# Edits to a minibinder against the DjlA N-terminal domain

The binder covers a broad, mostly helical surface of a bacterial co-chaperone DjlA N-terminal domain-containing protein, where hydrophobic side chains lie among acidic and basic patches. It is a 67-residue minibinder that meets this surface with an N-terminal loop and two helices.

Target sequence: MSVNRQEYLDIISIVSHLARSDGDIADSEKKVLMTLFKAIGVTKEEQAAIKAKTSIGALLEEIQSDEAKSALVDTLALVAGADGVFEDEERAFITKVMTRIGMEPSAHPYFQDGGDLDIKTVRANVKQILEALKSATS

Starting binder sequence: DFDFAKYPNGRAFGRNMFYVMYYLLLAVQADEKGDEKLMEKYLSKASRHFKLAVRNFFRAEAAAERQ

Here is the predicted structure of the unmutated complex.
Amino acid sequence: MSVNRQEYLDIISIVSHLARSDGDIADSEKKVLMTLFKAIGVTKEEQAAIKAKTSIGALLEEIQSDEAKSALVDTLALVAGADGVFEDEERAFITKVMTRIGMEPSAHPYFQDGGDLDIKTVRANVKQILEALKSATS
Amino acid sequence: DFDFAKYPNGRAFGRNMFYVMYYLLLAVQADEKGDEKLMEKYLSKASRHFKLAVRNFFRAEAAAERQ
């Protein structure tokens, strides 16, 4: 896996910023956040350095490697297609992400022209996508 | 980019993306143990949260555009 640790920490920073900004974090959300920190080995120094400041677009610009871009889009394809339904709003969202990171939908193996998801191909590759995700969290 | 944290739908986007990441992690762990039924259950939960997250994202974007 070629997603570097800083890119991963930037993603966590976005999610942490959104969770904190409603003023109250439910106990279950705190548990999820602490579970994520433990699973990826986030140090207390890294936790202190995680900043609630950048927009999602700015953090997507921090994803530079083709490997990281592909891993992100593979993961989005998996979560979008895992239940066998691909919604128009999911297509629009993923298309925005691909555009922001400079990836053409037709260039990605799980997407077709117009941004339609090839659900059969995604479901056939579930284990490969999960293995890439496991590598990113190590 | 909009400051989505100022909008209830933007906060809901963030909460649902947390659960997407959480259930993906649980799915990886279930797959490592060879429990494919549990893996698929967690993937389904992640997928549901992603659909909610996306819905909230566009509603927050629409709210921001009205200002």
């Amino acid at each position: 896996m070629s997603v570097n640790r800083q890119e991963y920490l930037d993603i966590i920073s976005i999610v942490s910023h959104l969770a904190r900004s409603d003023g109250d974090i439910a106990d279950s959300e705190k548990k999820v956040l602490m579970t994520l920190f433990k699973a990826i080995g986030v140090t207390k120094e890294e936790q202190a350095a995680i900043k609630a400041k950048t927009s999602i677009g700015a953090l997507l610009e921090e994803i530079q490697s083709d490997e990281a871009k592909s891993a992100l889009v593979d993961t989005l394809a998996l979560v979008a297609g895992a239940d066998g339904v691909f919604e128009d709003e999911e297509r629009a969202f993923i298309t925005k992400v691909m555009t922001r990171i400079g990836m053409e939908p037709s260039a990605h193996p799980y997407f077709q022209d117009g941004g339609d998801l090839d659900i059969k191909t995604v479901r056939a590759n579930v284990k490969q996508i999960l293995e890439a995700l496991k590598s990113a969290t190590s | 980019d909009f400051d989505f944290a100022k909008y209830p739908n933007g906060r809901a986007f963030g909460r649902n993306m947390f659960y997407v990441m959480y259930y993906l992690l649980l799915a990886v762990q279930a797959d490592e143990k060879g429990d494919e039924k549990l893996m698929e259950k967690y993937l389904s939960k992640a997928s549901r949260h992603f659909k909610l997250a996306v819905r909230n994202f566009f509603r927050a974007e629409a709210a921001a555009e009205r200002q």

All structures and outcomes here are computed, and none has been checked by experiment. Each step applies a pair of edits to the parent, meaning the best design so far, and is judged against it.

Step 1. Y19A+K51S is predicted to be harmful, so the starting design remains the parent. On helix 2, binder Lys51 forms salt bridges with target Asp83 and Glu90 and hydrogen bonds to the target backbone at Ala80 and Val85. Serine manages only a hydrogen bond to Glu90. Since binder Tyr19 merely grazes the target, losing the long, positive lysine from this acidic patch is the likelier cause.

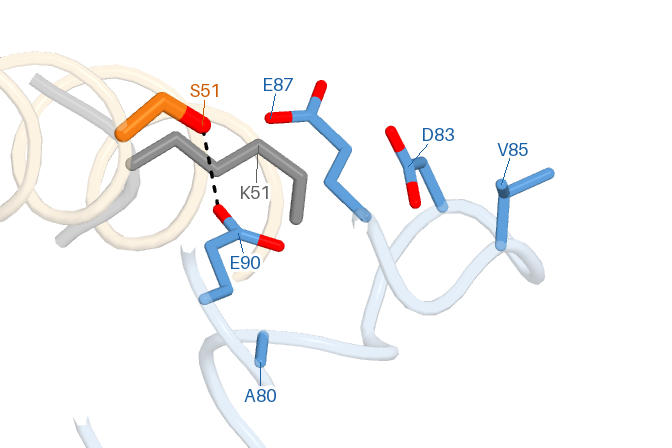
K51S beside target Asp83, Glu87 and Glu90, with the old side chain gray, the new one orange and target residues blue. In every panel, a dashed line is a polar contact in that particular model; the description keeps to bonds found in a majority of the models.

Step 2. S47Y+F57I is predicted to be very harmful and is dropped. In the parent, binder Ser47 hydrogen bonds to target Asp83 and the backbone of Val79, while binder Phe57 rests against target Phe93 and Lys96. The variant cannot be placed reliably on the target, so its contacts are unknown. Tyrosine may be too bulky for the serine's site, and removing the ring at 57 may also cost.

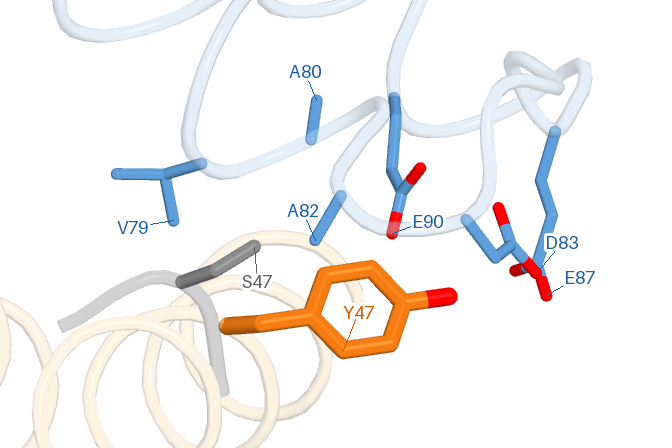
S47Y with target Val79, Ala80, Ala82 and Asp83.

Step 3. F18L+L25Q is predicted to be helpful and becomes the parent. On helix 1, the smaller leucine at 18 keeps contact with target Val15 and trades Leu33 for Val32. Binder Gln25 stays against target Leu36, exchanges Ala39 for Thr137 and adds a hydrogen bond to Tyr8. Either an easier hydrophobic fit or the new polar bond could explain the gain.

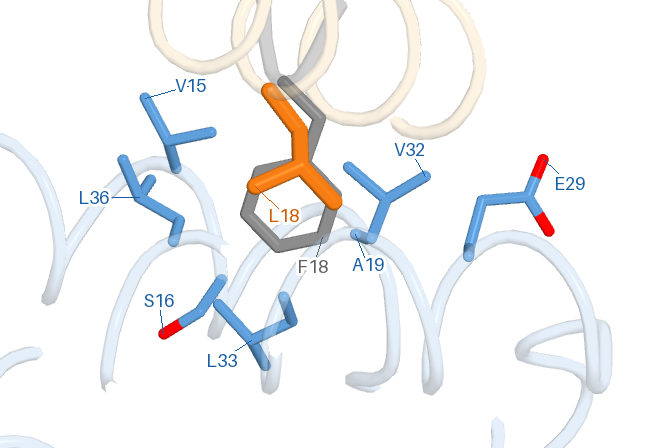
F18L among target Val15, Val32, Leu33 and Leu36.

Step 4. M21L+Q25L is predicted to be harmless, but with no gain the parent stays. Binder Met21 spans target Tyr8, Ile11, Ile12 and Val15, whereas leucine reaches only Ile11. Binder Leu25 gives up the hydrogen bond to target Tyr8 and recovers Ala39. That bond therefore seems dispensable, unless the edits offset each other.

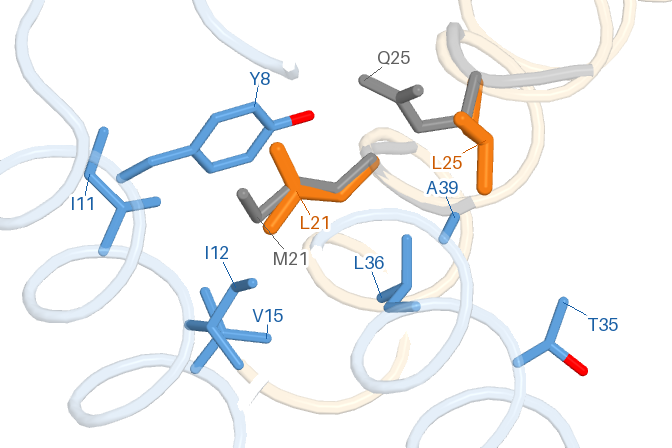
M21L+Q25L with target Tyr8, Ile11, Leu36 and Ala39.

Step 5. D31W+V54W is predicted to be harmful and is set aside. Binder Trp31 still lies along target Lys127 but cannot form aspartate's salt bridge. Binder Trp54 extends valine's contact with target Glu89 and Phe93 to Glu87 and Glu90. Nearby, binder Ser47 and Lys51 lose hydrogen bonds, despite new salt bridges to target Glu87, suggesting that the large ring disturbs this polar network.

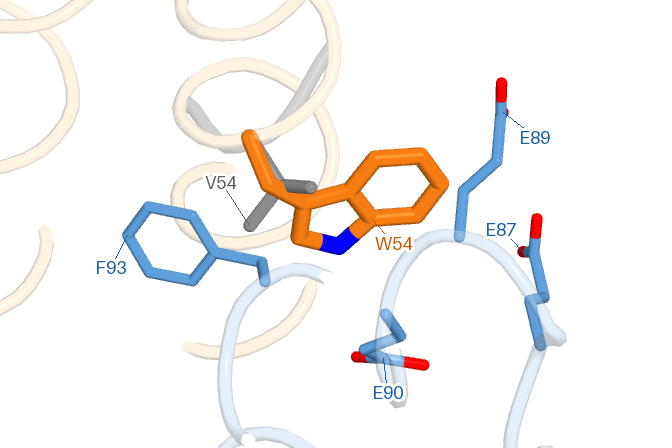
V54W beside target Glu87, Glu89, Glu90 and Phe93.

Step 6. E32Q+S47A is predicted to be harmless, leaving the parent in place. Binder Gln32 still touches target Lys134 without the salt bridge, and binder Ala47 touches target Asp83 without serine's hydrogen bonds. Set beside the tyrosine of step 2, this suggests that small size matters more than polarity at 47.

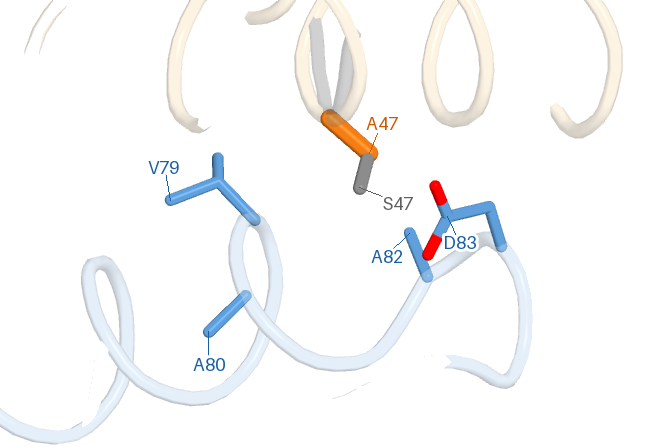
S47A with target Val79, Ala80, Ala82 and Asp83.

Step 7. A5G+E61L is predicted to make little difference and is not kept. Binder loop position 5 only brushes target Leu18, whether as alanine or glycine. Leucine at binder position 61 removes a salt bridge to target Lys96, which also loses contact with binder Phe57. This charge pair near the end of helix 2 appears to contribute little.

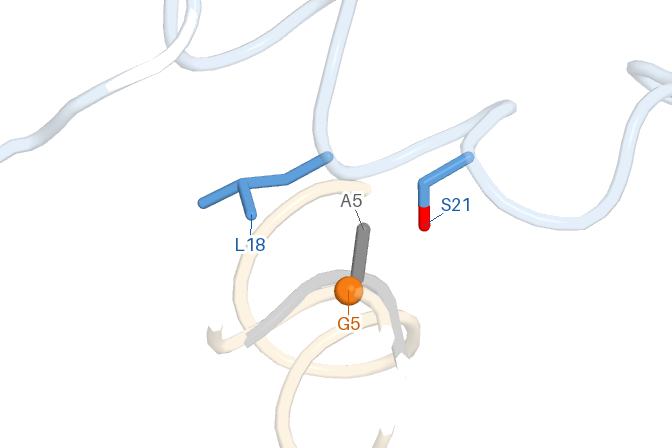
A5G near target Leu18 and Ser21.

Step 8. M17Y+L24V is predicted to be harmless, and the parent stands. Binder Tyr17 adds target Ile11 and Leu76 to methionine's contact with Val15. Shortening binder Leu24 to valine largely withdraws it from target Val79 and Leu133. A gain and a loss may cancel along helix 1, or both positions may simply be tolerant.

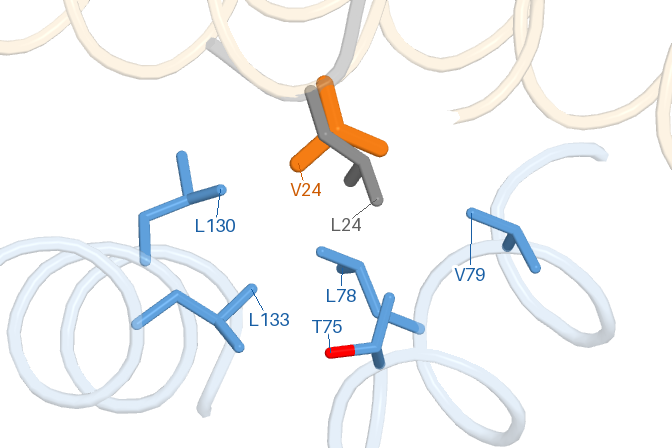
L24V among target Val79, Leu130 and Leu133.

Step 9. A27M+F50Y is predicted to be very harmful and is discarded. Binder Phe50 occupies a largely hydrophobic pocket of target Leu76, Val79, Ala80, Glu90, Phe93 and Ile94. Tyrosine loses Ile94, and burying its hydroxyl is plausibly costly. However, binder Met27 reaches target Arg123 while neighbouring binder residues lose target Leu133, so helix 1 may share the blame.

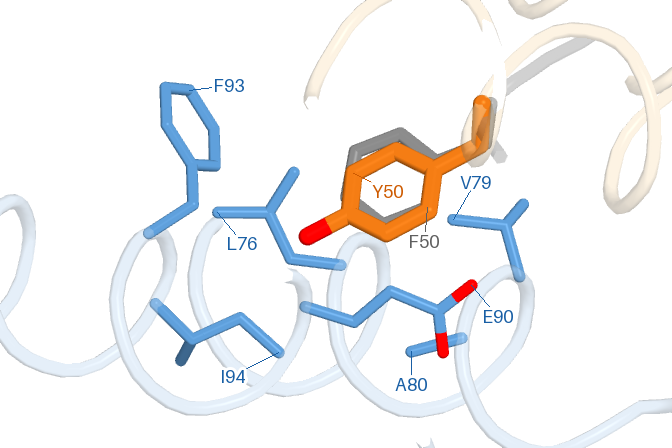
F50Y surrounded by target Leu76, Val79, Phe93 and Ile94.

Step 10. M21I+L24M is predicted to be harmless but does not replace the parent. Binder Ile21 exchanges target Ile11 for Leu36, and binder Met24 adds target Leu78 while keeping Val79 and Leu133. Both sites seem to accept various medium-sized hydrophobic side chains, consistent with steps 4 and 8.

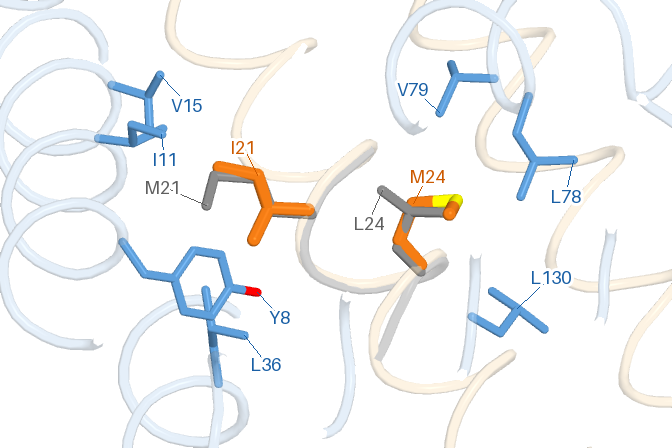
M21I+L24M with target Tyr8, Val15, Leu36, Leu78 and Val79.

Step 11. A27Y+F50R is predicted to be very harmful and is rejected. No dependable model of the complex emerges, so the explanation rests on the parent. Arginine would bring a charge into the hydrophobic pocket filled by binder Phe50. Tyrosine might also crowd the space where binder Ala27 lightly meets target Leu130.

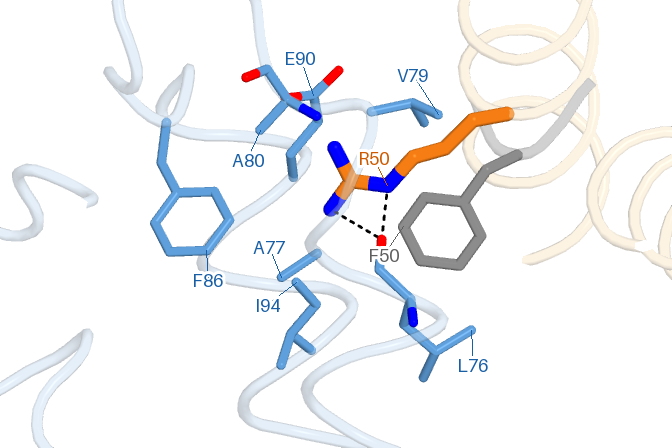
F50R with target Leu76, Ala80, Phe86, Glu90 and Ile94.

Step 12. F4M+S44R is predicted to be very helpful and gives the new parent. Binder Phe4 only skims target Leu18 and Ile56. The flexible methionine settles against both, as well as target Thr54 and Ser55, and its backbone hydrogen bonds to that of Thr54. Binder Asp3 and Ala5 now engage Thr54 too. On helix 2, Arg44 reaches target Asp83, where serine had no lasting contact. Better seating of the loop is an attractive explanation, though arginine beside an acidic patch may also help.

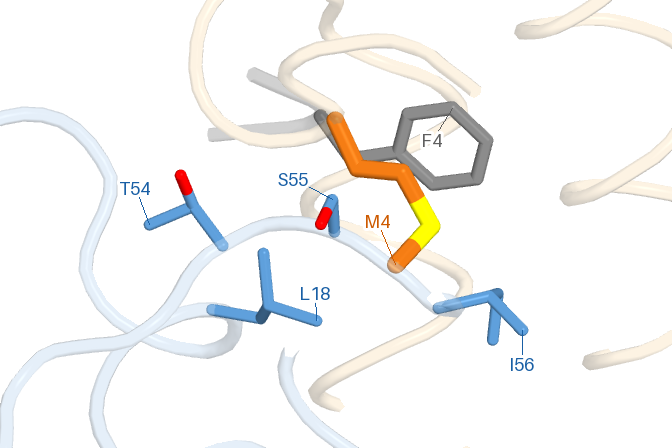
F4M beside target Leu18, Thr54, Ser55 and Ile56.

Step 13. V20Y+F57M is predicted to be very harmful and goes no further. Binder Tyr20 presses on target Val79, which valine hardly reaches. Binder Met57 keeps target Ile56 and Phe93 but loses Lys96, and the binder's loop loosens from target Thr54. Losing the Lys96 contact is tolerated in step 7, so the missing ring at 57 or added bulk at 20 is more suspect.

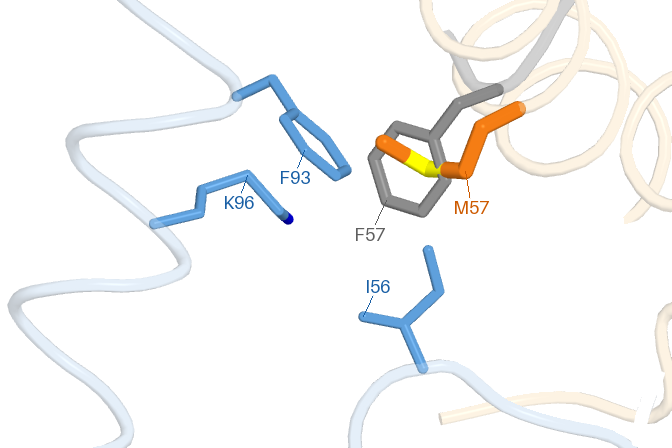
F57M with target Ile56, Phe93 and Lys96.

Step 14. R11K+Y19H is predicted to be harmless, and the parent is unchanged. Binder Lys11 preserves arginine's charge and its contact with target Ser21. Binder His19 stays against target Val32 but releases Glu29. These helix 1 edits probably retain what the sites need.

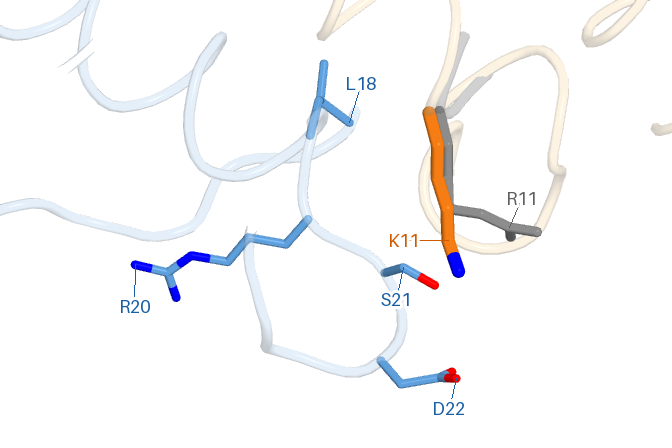
R11K near target Arg20, Ser21 and Asp22.

Step 15. D31N+S47A is predicted to be neutral and is not carried forward. Binder Asn31 keeps target Leu130 but loses the salt bridge to Lys127, while binder Ala47 again sheds serine's hydrogen bonds. The missing charge at 31 thus looks a weaker explanation for step 5 than the bulk of the tryptophans.

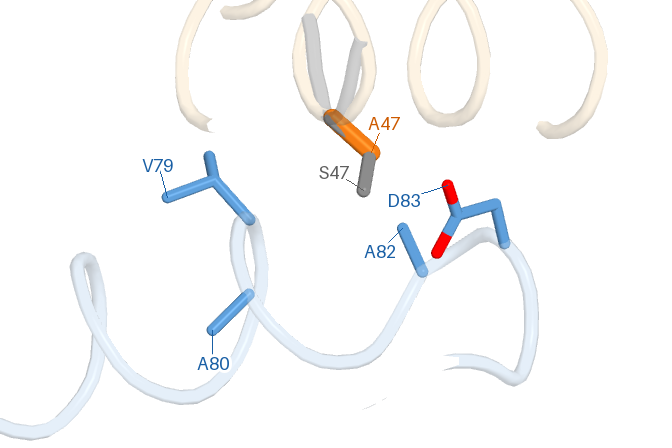
S47A beside target Val79 and Asp83.

Step 16. L24A+F50V is predicted to be very harmful, so the parent stays. Binder Ala24 no longer reaches target Val79 or Leu133, and binder Val50 retains only Val79 from the phenylalanine's pocket. Both edits remove hydrophobic bulk around the same target helix, probably leaving the centre of the interface underfilled.

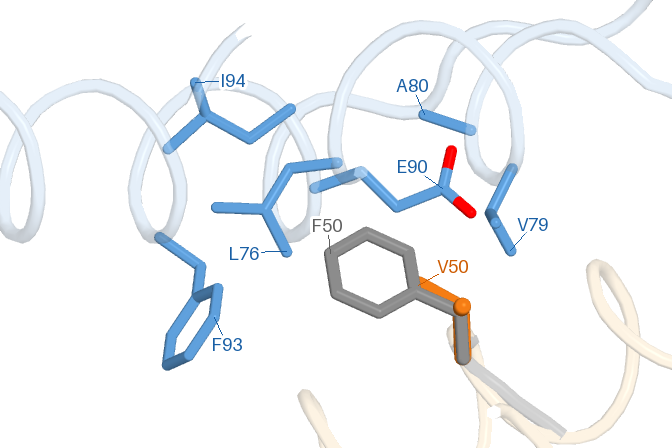
F50V among target Leu76, Val79, Phe93 and Ile94.

Step 17. G14D+L24Y is predicted to be very harmful and is dropped. Binder Gly14 lies close to target Val15, Leu18 and Ala19, and aspartate puts a charge against that leucine. Binder Tyr24 leaves target Val79 and Leu133 for Thr75 and Leu130, and the binder's loop loses hydrogen bonds. Either the misplaced charge or the large ring could unsettle helix 1.

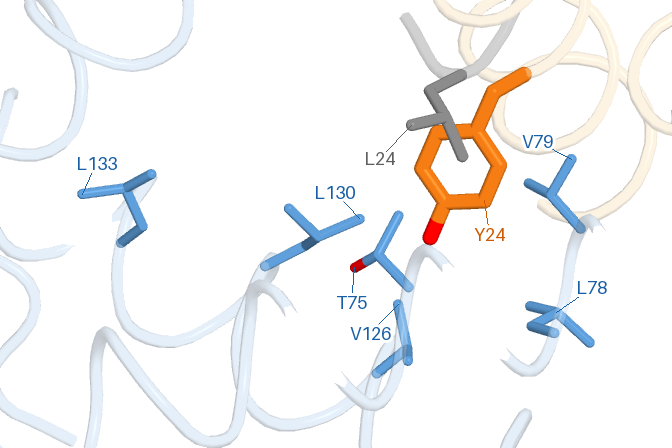
L24Y with target Thr75, Val79, Leu130 and Leu133.

Step 18. M17I+M39I is predicted to be harmless, without displacing the parent. Binder Ile17 maintains contact with target Val15. Binder Ile39 largely pulls away from target Val126, Lys127 and Leu130, which the longer methionine covers, so close packing here appears optional.

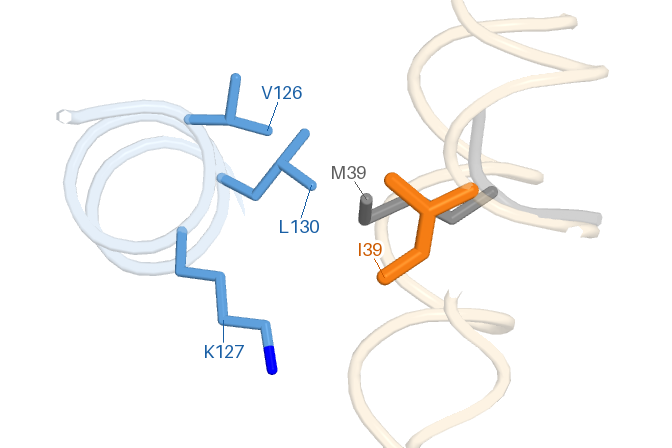
M39I near target Val126, Lys127 and Leu130.

Step 19. G14I+L18V is predicted to be harmful and is not kept. Isoleucine at binder position 14 makes fuller contact than glycine, meeting target Ile14, Val15 and Leu18, while valine at binder position 18 shifts from target Val32 to Val15. Binder Asp1 loses its hydrogen bonds, as in step 17. A large side chain at 14 may prop the loop away, although the valine's effect cannot be separated.

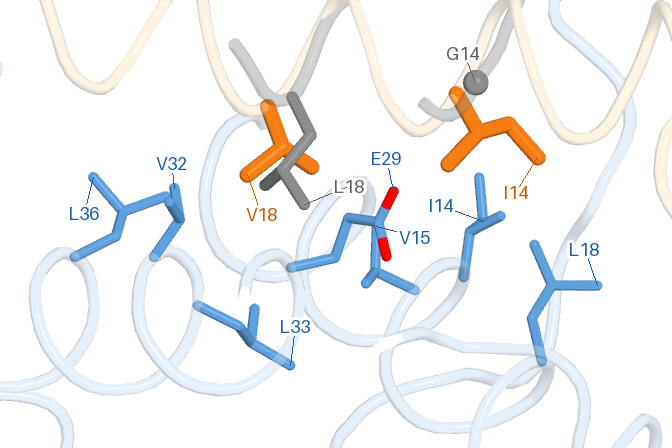
G14I+L18V with target Ile14, Val15, Leu18 and Val32.

The best design overall is the parent from step 12, which carries F4M+F18L+L25Q+S44R. It is predicted to be far better than the start, with a confidently modelled interface.

Final binder sequence: DFDMAKYPNGRAFGRNMLYVMYYLQLAVQADEKGDEKLMEKYLRKASRHFKLAVRNFFRAEAAAERQ

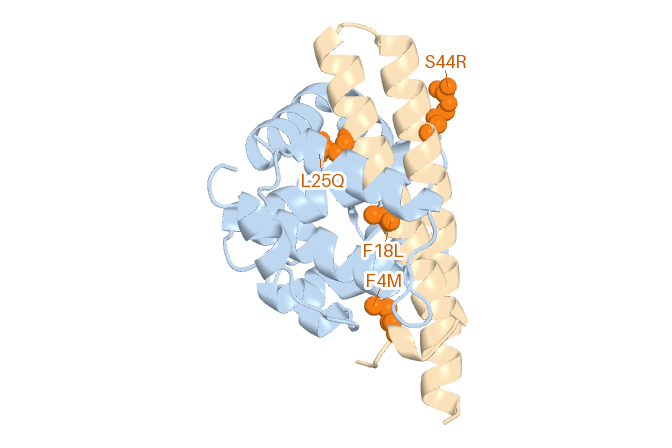
The final complex, with the target pale blue, the binder pale orange and side chains that differ from the start as orange spheres.

Against this target, the predictions favor phenylalanine at binder position 50, in the pocket around target Leu76, Phe93 and Ile94, supported by binder Phe57 and medium-sized hydrophobic residues at 21 and 24. They favor binder Lys51 facing target Asp83 and Glu90, serine or alanine at binder position 47, and glycine at 14. The modelled gains come from binder Leu18 with Gln25, and more strongly from Met4 with Arg44, where the loop lies along target Thr54 to Ile56. The salt bridges from binder positions 31, 32 and 61 each look dispensable.

Because all edits come in pairs, these assignments remain inferences. With that caution, the predictions argue against a hydroxyl, a charge or a small side chain at binder position 50, against alanine or tyrosine at 24, and against added bulk at 14, 20, 27, 47 and 54, even where it brings new contacts.